An arginine on a glutamate-rich helix was the most distinctive residue of this site, reached by the starting binder from its framework and from two of its loops. The target was a DUF167 domain-containing protein from the fungal family Chaetomiaceae, possibly just one domain of it, and the binder was a 116-residue nanobody.

Target sequence: MASRAIWYELAAKQAARNTLFLRCDITTGAPTSRQGIIAITEPAIKISVAAPARERRANHAVVKVLAEALNLRESNVQIIRGIKSRVKTFTAQGWWIDEPGEDRCLRRVLEYLEEARLNGGRRR

Starting nanobody: EVQLQASGGGLVQAGGSLRLSCAASRSNPNIIGMGWYRQAPGKQRELVASIIGSTYTLYPDSVKGRFAISRDNAENTVYLQMNSLKPEDTAVYYCNTRGSRGKDFWGQGTQVTVSS

Predicted structure:
Amino acid sequence: MASRAIWYELAAKQAARNTLFLRCDITTGAPTSRQGIIAITEPAIKISVAAPARERRANHAVVKVLAEALNLRESNVQIIRGIKSRVKTFTAQGWWIDEPGEDRCLRRVLEYLEEARLNGGRRR
Amino acid sequence: EVQLQASGGGLVQAGGSLRLSCAASRSNPNIIGMGWYRQAPGKQRELVASIIGSTYTLYPDSVKGRFAISRDNAENTVYLQMNSLKPEDTAVYYCNTRGSRGKDFWGQGTQVTVSS
């Protein structure tokens, strides 16, 4: 059974917000120069962080990587599953996630992540 | 600026297949994703396939299982294999790329006509 790394749920009511979900596979303890998105695969987004394999530090480091990649504030990205696991699920919310069109939203998510992956491969 | 050249449209009977292609500028390292849209007369343009990077694909339900997008990384060429074509697939098909900073580049359309 294949599952995608990225999906989202439409708001049930007009006042609620759409929520993006991201399944990530985390490598900790990397050199700082290699922190970031390593690969985008169908089961998971592979992310490397410099933080040690300590629950709070690693999770916060991933939140920072995702927020920066998705052009969101850190407060808009939260871990919801896998707090103590290498495979973790995060949620994200933001104005461009609320725009109508699931396919357009998912394409934009993947493009942001791919751009971040490419930029992380060559440091500026 | 990215220049796109689309080809492969034509007339085909229902149940048939076509393969569209679209080449982008080889030297543009800023191409993040590529995709195909279609527009039938009197209808809005709709996304029918996207590929991000080299392997991550997205399709709307209307074409899932029938259309397949692929990319030749060496040539910056995107393909759309369209199988089990239906008259409802008749449209002008456009390829596009998205570069960094969200800039879209569009090719000229190619007509696909599916007869019953």

All structures were computed, as was every judgment of whether a change helped or hurt binding; nothing was measured. Numbering runs sequentially along each chain rather than by an antibody scheme.

The arginine was target R107, which accepted packing from binder S50 and L58 and formed hydrogen bonds with binder Y37 and N96. Farther along the helix lay the hydrophobic L110 and the acidic E111, E114 and E115, while I40, T41 and E42 formed a neighboring patch. Each trial made several substitutions in the parent sequence, meaning the best design so far.

Trial 1 made G53Y/Y56S/S100Y. In the parent, binder Y56 lay across target I40, T41, E42 and L110, while G53 grazed target E114 and S100 grazed E115. Under these substitutions, predicted affinity moved sharply downward. The variant could not be placed reliably, so its contacts were unknown. Serine could hardly cover the surface that a ring had covered, and the new tyrosines may have lacked room.

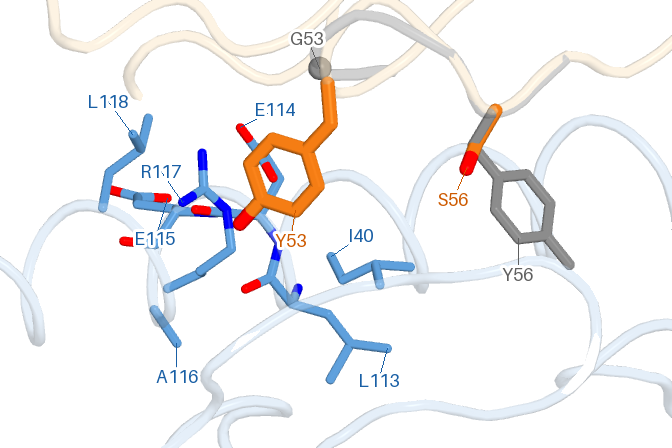
Y56S and G53Y, overlaid on the parent's pose near target I40 and E114, with old side chains gray, new ones orange and target residues blue. These views use one predicted model apiece and draw its polar contacts as dashes; a bond that most other predictions lack is treated as absent in the text.

Trial 2 made G33D/G53R/Y59F. All three original residues made only marginal contact: G33 with target R107 and E111, G53 with E114, and Y59 with D103. As long as this set was included, the binder was expected to underperform the parent badly. No trustworthy pose emerged. A glycine near the interface may occupy a tight space, and the aspartate could also have been repelled by target E111.

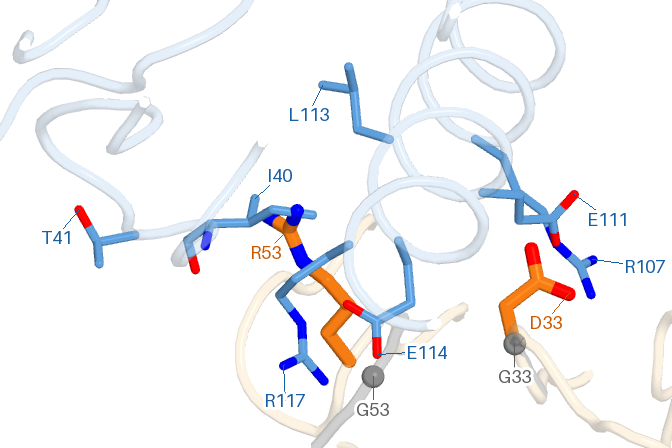
G53R and G33D, overlaid on the parent's pose near target R107, E111 and E114.

Trial 3 made G35Y/I52K/L58W. Binder I52 had rested on target L110, E111 and E114, and L58 on L106, R107 and L110, while G35 only brushed R107. Given these changes, the model expected greatly diminished binding. It found no convincing arrangement for the complex. Lysine might seem suited to the glutamates, but it removed a hydrophobic partner for L110, and the two large rings may have added crowding.

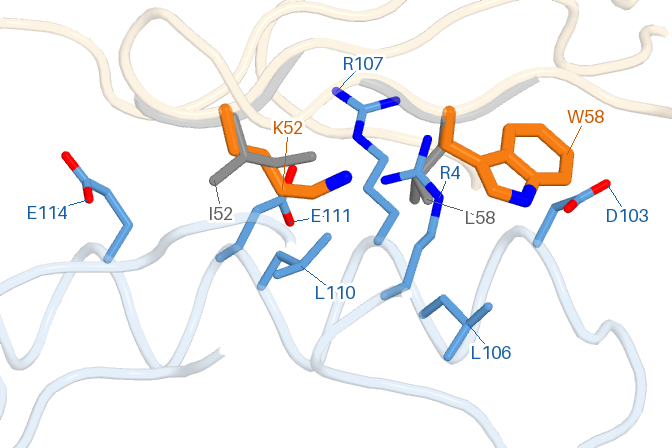
I52K and L58W, overlaid on the parent's pose near target L106, R107, L110 and E111.

Trial 4 made I32R/G35S/Y56F. Binder I32 had nestled against target E111, E114 and E115, G35 had skimmed R107, and Y56 had covered the patch around I40. In the prediction, the combination appeared to impair binding severely, and the pose was uncertain. Glutamates have methylene groups as well as charges, and a compact isoleucine may have fitted those better than arginine did, although the loss could not be assigned to one substitution.

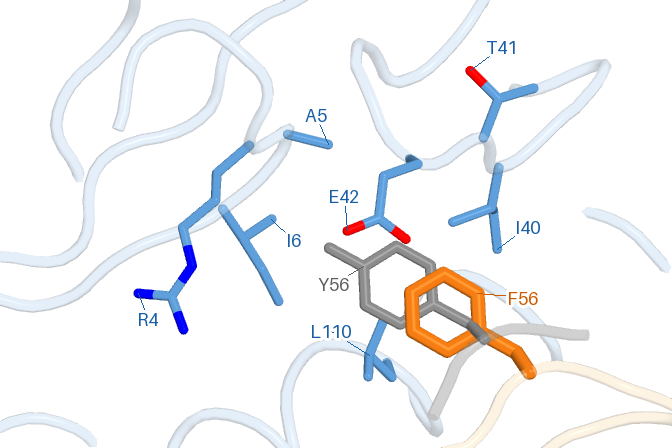
Y56F, shown with target I40, T41, E42 and L110.

Trial 5 made G33R/G35V/L58N, replacing two glycines that lightly touched target R107 and the leucine that lay on L106, R107 and L110. The variant was set against the parent, and its computed binding was far inferior. No dependable structure explained this. Plausibly, the larger side chains crowded R107 while asparagine made a poor partner for the target's leucines.

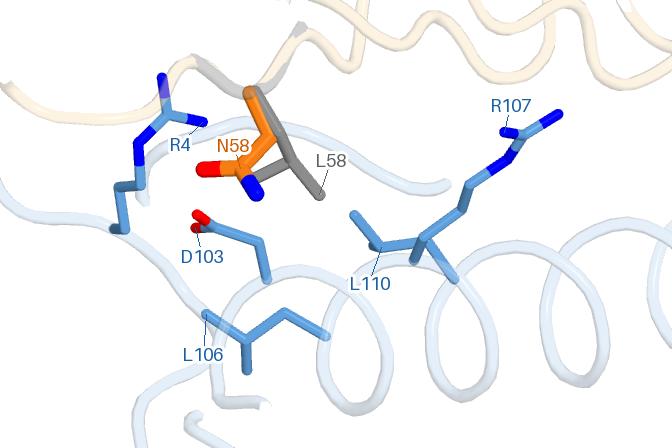
L58N, overlaid on the parent's pose near target L106, R107 and L110.

Trial 6 made G53K/L58T/R98T. Binder R98 had packed against target E111 and formed a salt bridge with it, L58 had lain on the helix around R107, and G53 had just reached E114. Under this combination, modelled affinity fell steeply, and the binding mode was unresolved. Threonine could neither supply the charge at position 98 nor match leucine's reach at 58, and either deficit might have mattered.

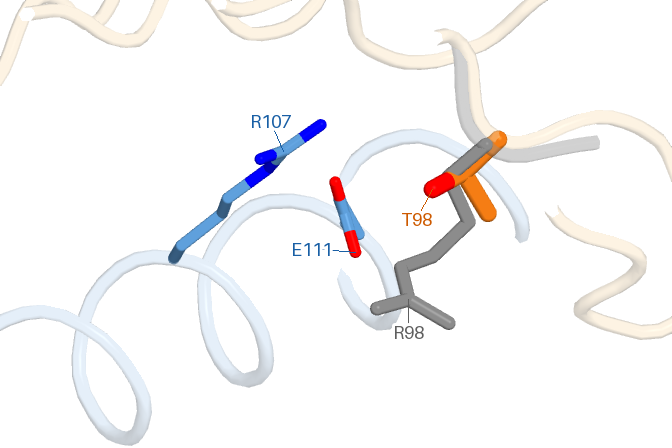
R98T, overlaid on the parent's pose near target R107 and E111.

Trial 7 made I32N/S50N/R101Y. Binder I32 had sat among the three target glutamates on the helix, S50 against R107, and R101 loosely beside E115. With these included, the binder was predicted to fall far short of the parent. The complex had no reliable geometry. Asparagine offers hydrogen bonds, but they may not have compensated for the lost nonpolar packing at position 32.

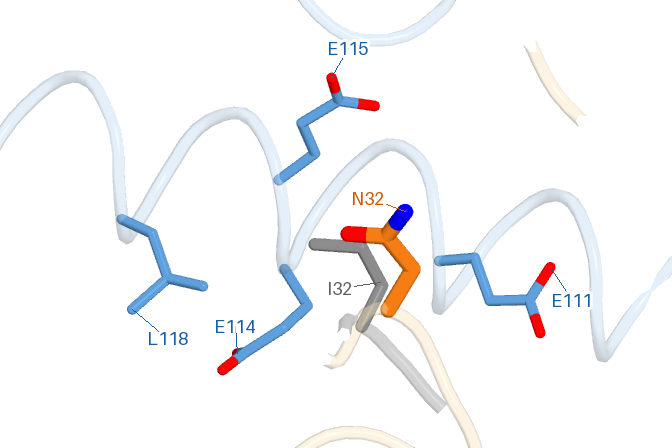
I32N, overlaid on the parent's pose near target E111, E114 and E115.

Trial 8 made I32L/L58M/N96S. Binder I32 and L58 had packed along the target helix, and N96 had hydrogen-bonded to R107. Given this set, the model expected diminished binding, though the drop was smaller than in the preceding trials. The pose remained doubtful. Preserving hydrophobic character may have limited the damage, while altered shapes or serine's shorter reach could account for the loss.

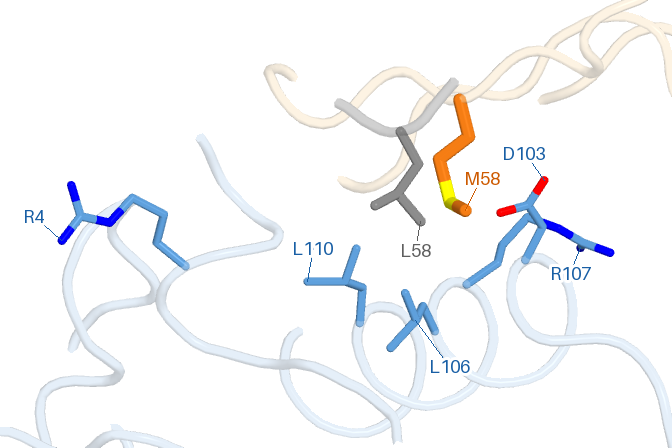
L58M, shown with target L106, R107 and L110.

Trial 9 made I32H/I52R/R101K. The two binder isoleucines had together covered target L110, E111, E114 and E115, and R101 had made glancing contact with E115. The substitutions appeared to weaken predicted binding greatly, leaving no credible pose. As in trials 3 and 4, offering the acidic helix a basic residue in place of isoleucine brought no evident reward, perhaps because close packing mattered more at these positions.

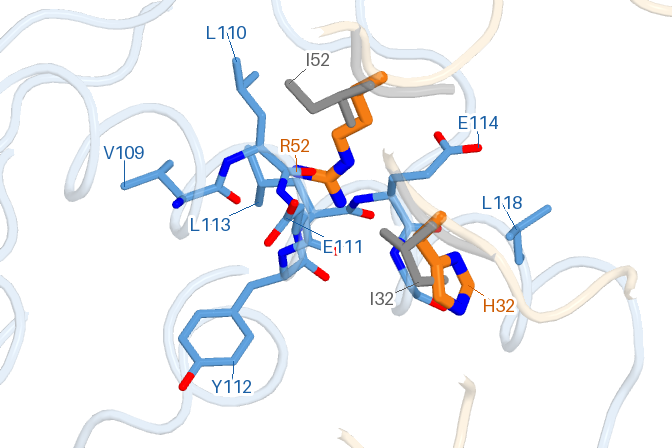
I52R and I32H, overlaid on the parent's pose near target L110, E111, E114 and E115.

Trial 10 made Y56Q/T57D/R101K. Binder Y56 had spanned target I40, T41, E42 and L110, T57 had no persistent partner, and R101 had hardly reached E115. Set against the parent, the variant's computed binding was inferior. Its placement was again uncertain, but glutamine, like serine earlier, lacked the flat hydrophobic face that probably suited this patch. The starting design remained the parent.

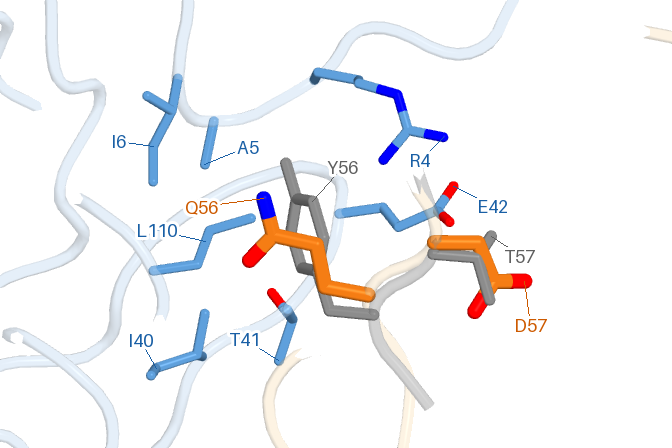
Y56Q and T57D, overlaid on the parent's pose near target I40, T41, E42 and L110.

Trial 11 made N30R/G53A/R98K. Binder N30 had no steady partner, G53 grazed target E114, and R98 formed the salt bridge to E111. Under these substitutions, predicted affinity moved sharply upward, and the variant became the parent sequence.

Binder R30 lay against target L118 and hydrogen-bonded to its backbone, despite approaching the like-charged R122. A53 packed on target I40 and E114, and K98 preserved the salt bridge. Elsewhere, binder T55 and Y56 gained hydrogen bonds to the backbone of target I40 and I6 respectively, and Y56 reached R4, while binder L47 left target D103. Arginine probably extended the interface along the helix, and a methyl group may have filled a small gap, but neither effect was isolated.

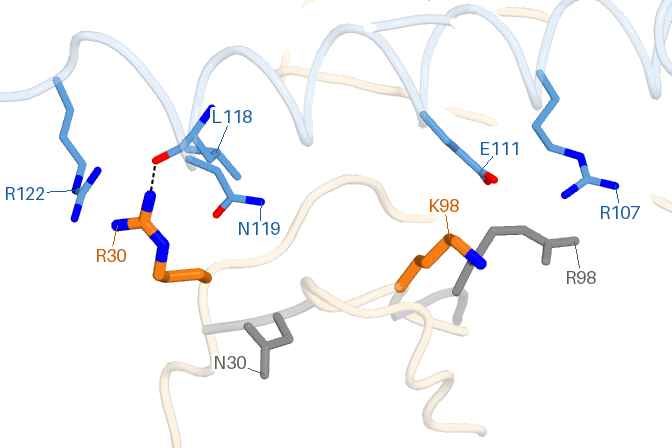
R98K and N30R, shown with target R107, E111, L118 and R122.

Trial 12 made A53G/T55S/Y56F. Binder A53 had touched target I40 and E114, T55 had bonded to the I40 backbone, and Y56 had contacted R4, I6, T41, E42 and L110, with a hydrogen bond to the I6 backbone. As long as these changes were included, the binder was expected to underperform the new parent.

G53 only skimmed target E114, S55 had no lasting contact, and F56 retained just L110. Binder R30 also lost its packing on L118, and T57 its backbone bond to target R4. Trimming three neighboring side chains at once seemed to loosen the loop's hold.

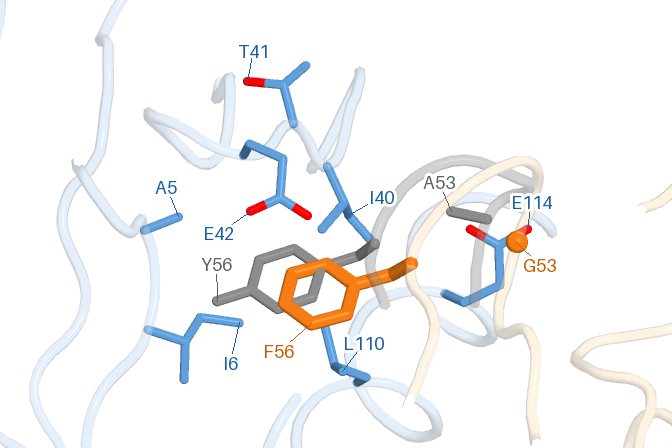
Y56F and A53G, shown with target I6, I40, L110 and E114.

Trial 13 made G33S/M34D/Y56F. Neither G33 nor M34 steadily touched the target in the parent, while Y56 held the contacts just described, including the bond to target I6. Given this combination, the model expected improved binding, and all three substitutions were carried forward.

Binder S33 packed against target E111 and hydrogen-bonded to it, and F56 settled on I40, T41, E42 and L110. D34 made no steady contact, leaving its role unexplained. Binder A53 and T55 lost their contacts with target I40, T57 lost its bond to R4, and K98 came near the like-charged R107. The small hydroxyl-bearing serine was a plausible source of the gain. Y56F had now appeared in both favored and disfavored variants, suggesting that the tyrosine hydroxyl was dispensable in the right context.

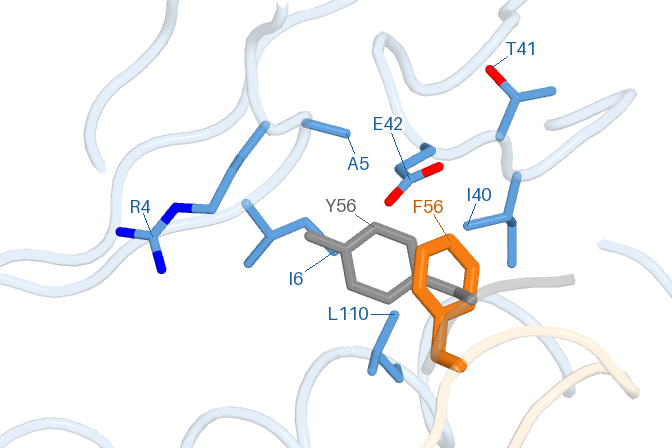
Y56F, shown with target I6, I40, T41, E42 and L110.

Trial 14 made R30L/S50Y/R101N. In the updated parent, binder R30 packed on target L118 and bonded to its backbone and to N119, S50 bonded to R107, and the R101 backbone bonded to E115. The set appeared to impair modelled binding severely.

L30 merely brushed target R122, and N101 lost steady contact. Y50 packed on target R107 and E111 and bonded to E111, while binder I52 gained packing on E114, but S33 and A53 lost theirs on E111 and E114. The new contacts apparently could not repay the loss of anchoring at the end of the helix.

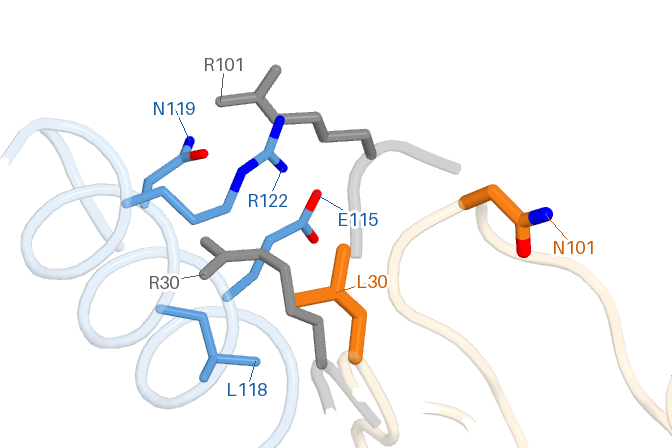
R30L and R101N, shown with target E115, L118, N119 and R122.

Trial 15 made I31R/A53P/S100K. Binder I31 had lightly touched target E114 and L118, A53 had packed on E114, and S100 had hydrogen-bonded to E115. Compared with the parent, the variant's predicted binding was far inferior.

R31 only grazed target L118, P53 still met E114, and K100 bonded to N119 instead of E115. Binder F56 lost target I40 and I52 shifted from E111 to E114, although Y37 and N96 gained contacts with R107. Neither added positive charge found a salt bridge, and proline may have strained the loop, but the contacts did not fully explain so large a drop.

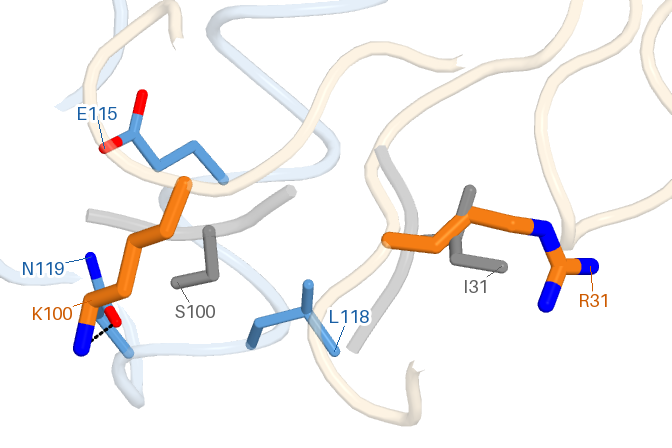
S100K and I31R, shown with target E115, L118 and N119.

Trial 16 made F56E/G99Y/S100D. Binder F56 had covered target I40, T41, E42 and L110, G99 had no stable partner, and S100 had bonded to E115. Under these changes, computed affinity dropped steeply.

The pose shifted: E56 and Y99 made no steady contact, and D100 barely reached target E115 and N119. Binder R30 and I52 lost their packing on target L118 and E111 respectively. Placing acids near target E42 and E115 probably added repulsion to the cost of removing the ring.

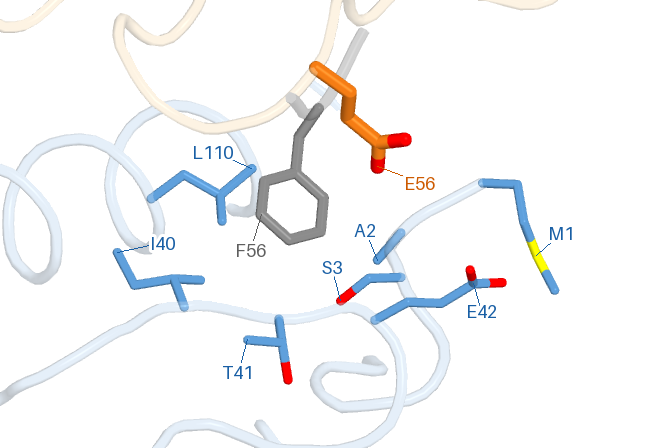
F56E, shown with target I40, T41, E42 and L110.

Trial 17 made S33D/S50R/A53V. Binder S33 had hydrogen-bonded to target E111 and S50 to R107, while A53 had rested on E114. With this set included, the binder was expected to trail the parent by a wide margin. No reliable pose was obtained. Each serine had been replaced by a residue with the same charge as its partner, so repulsion was a likely cause, and valine may have been too bulky.

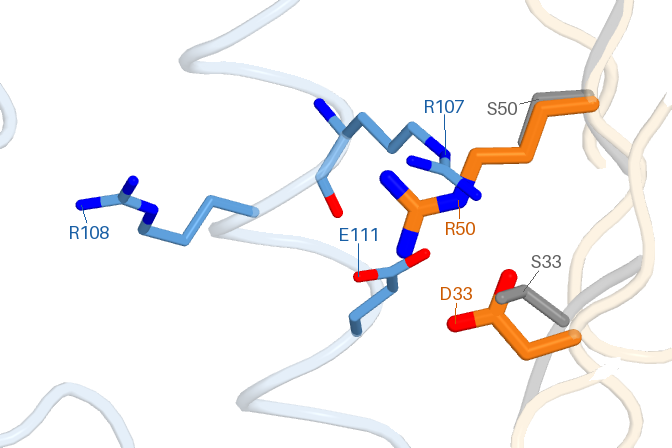
S50R and S33D, overlaid on the parent's pose near target R107 and E111.

The best design overall came from trial 13 and carried N30R/G33S/M34D/G53A/Y56F/R98K. Its predicted binding was far better than that of the starting nanobody, with moderate confidence in the modelled interface.

Final nanobody: EVQLQASGGGLVQAGGSLRLSCAASRSNPRIISDGWYRQAPGKQRELVASIIASTFTLYPDSVKGRFAISRDNAENTVYLQMNSLKPEDTAVYYCNTKGSRGKDFWGQGTQVTVSS

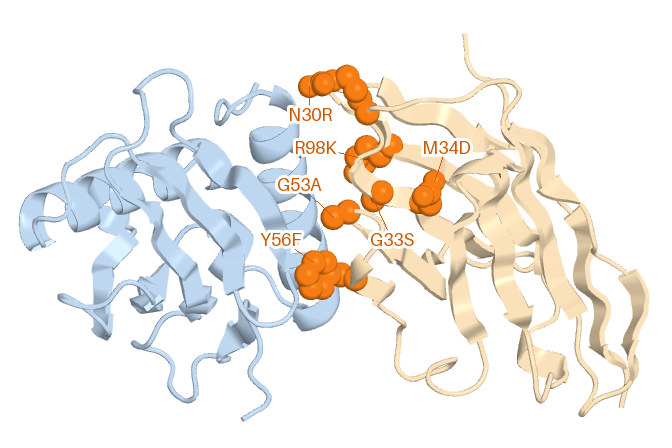
The whole final complex, with the target pale blue, the binder pale orange and the side chains that differ from the start as orange spheres.

Because substitutions always came in groups, the preferences at single positions remained inferences. The predictions favored hydrophobic packing in the middle of the site: isoleucines at binder positions 32 and 52 against target L110 and the helix glutamates, leucine at 58 against R107, and an aromatic ring at 56 over I40, T41, E42 and L110. Around these, they favored neutral hydrogen-bonding groups, with binder Y37 and S50 meeting target R107, S33 meeting E111, and S100 and the R101 backbone meeting E115. Positive charge suited binder position 98, opposite target E111, and position 30, where arginine reached L118 and N119. Position 53 appeared to have room for about a methyl group.

The predictions disfavored variants that enlarged G35, put bulky residues at 53, replaced the central hydrophobic residues with polar or charged ones, or set like charges against target R107 and the glutamates. Acidic as this helix was, it seemed to want close-fitting, mostly neutral side chains, with positive charge in a few specific places.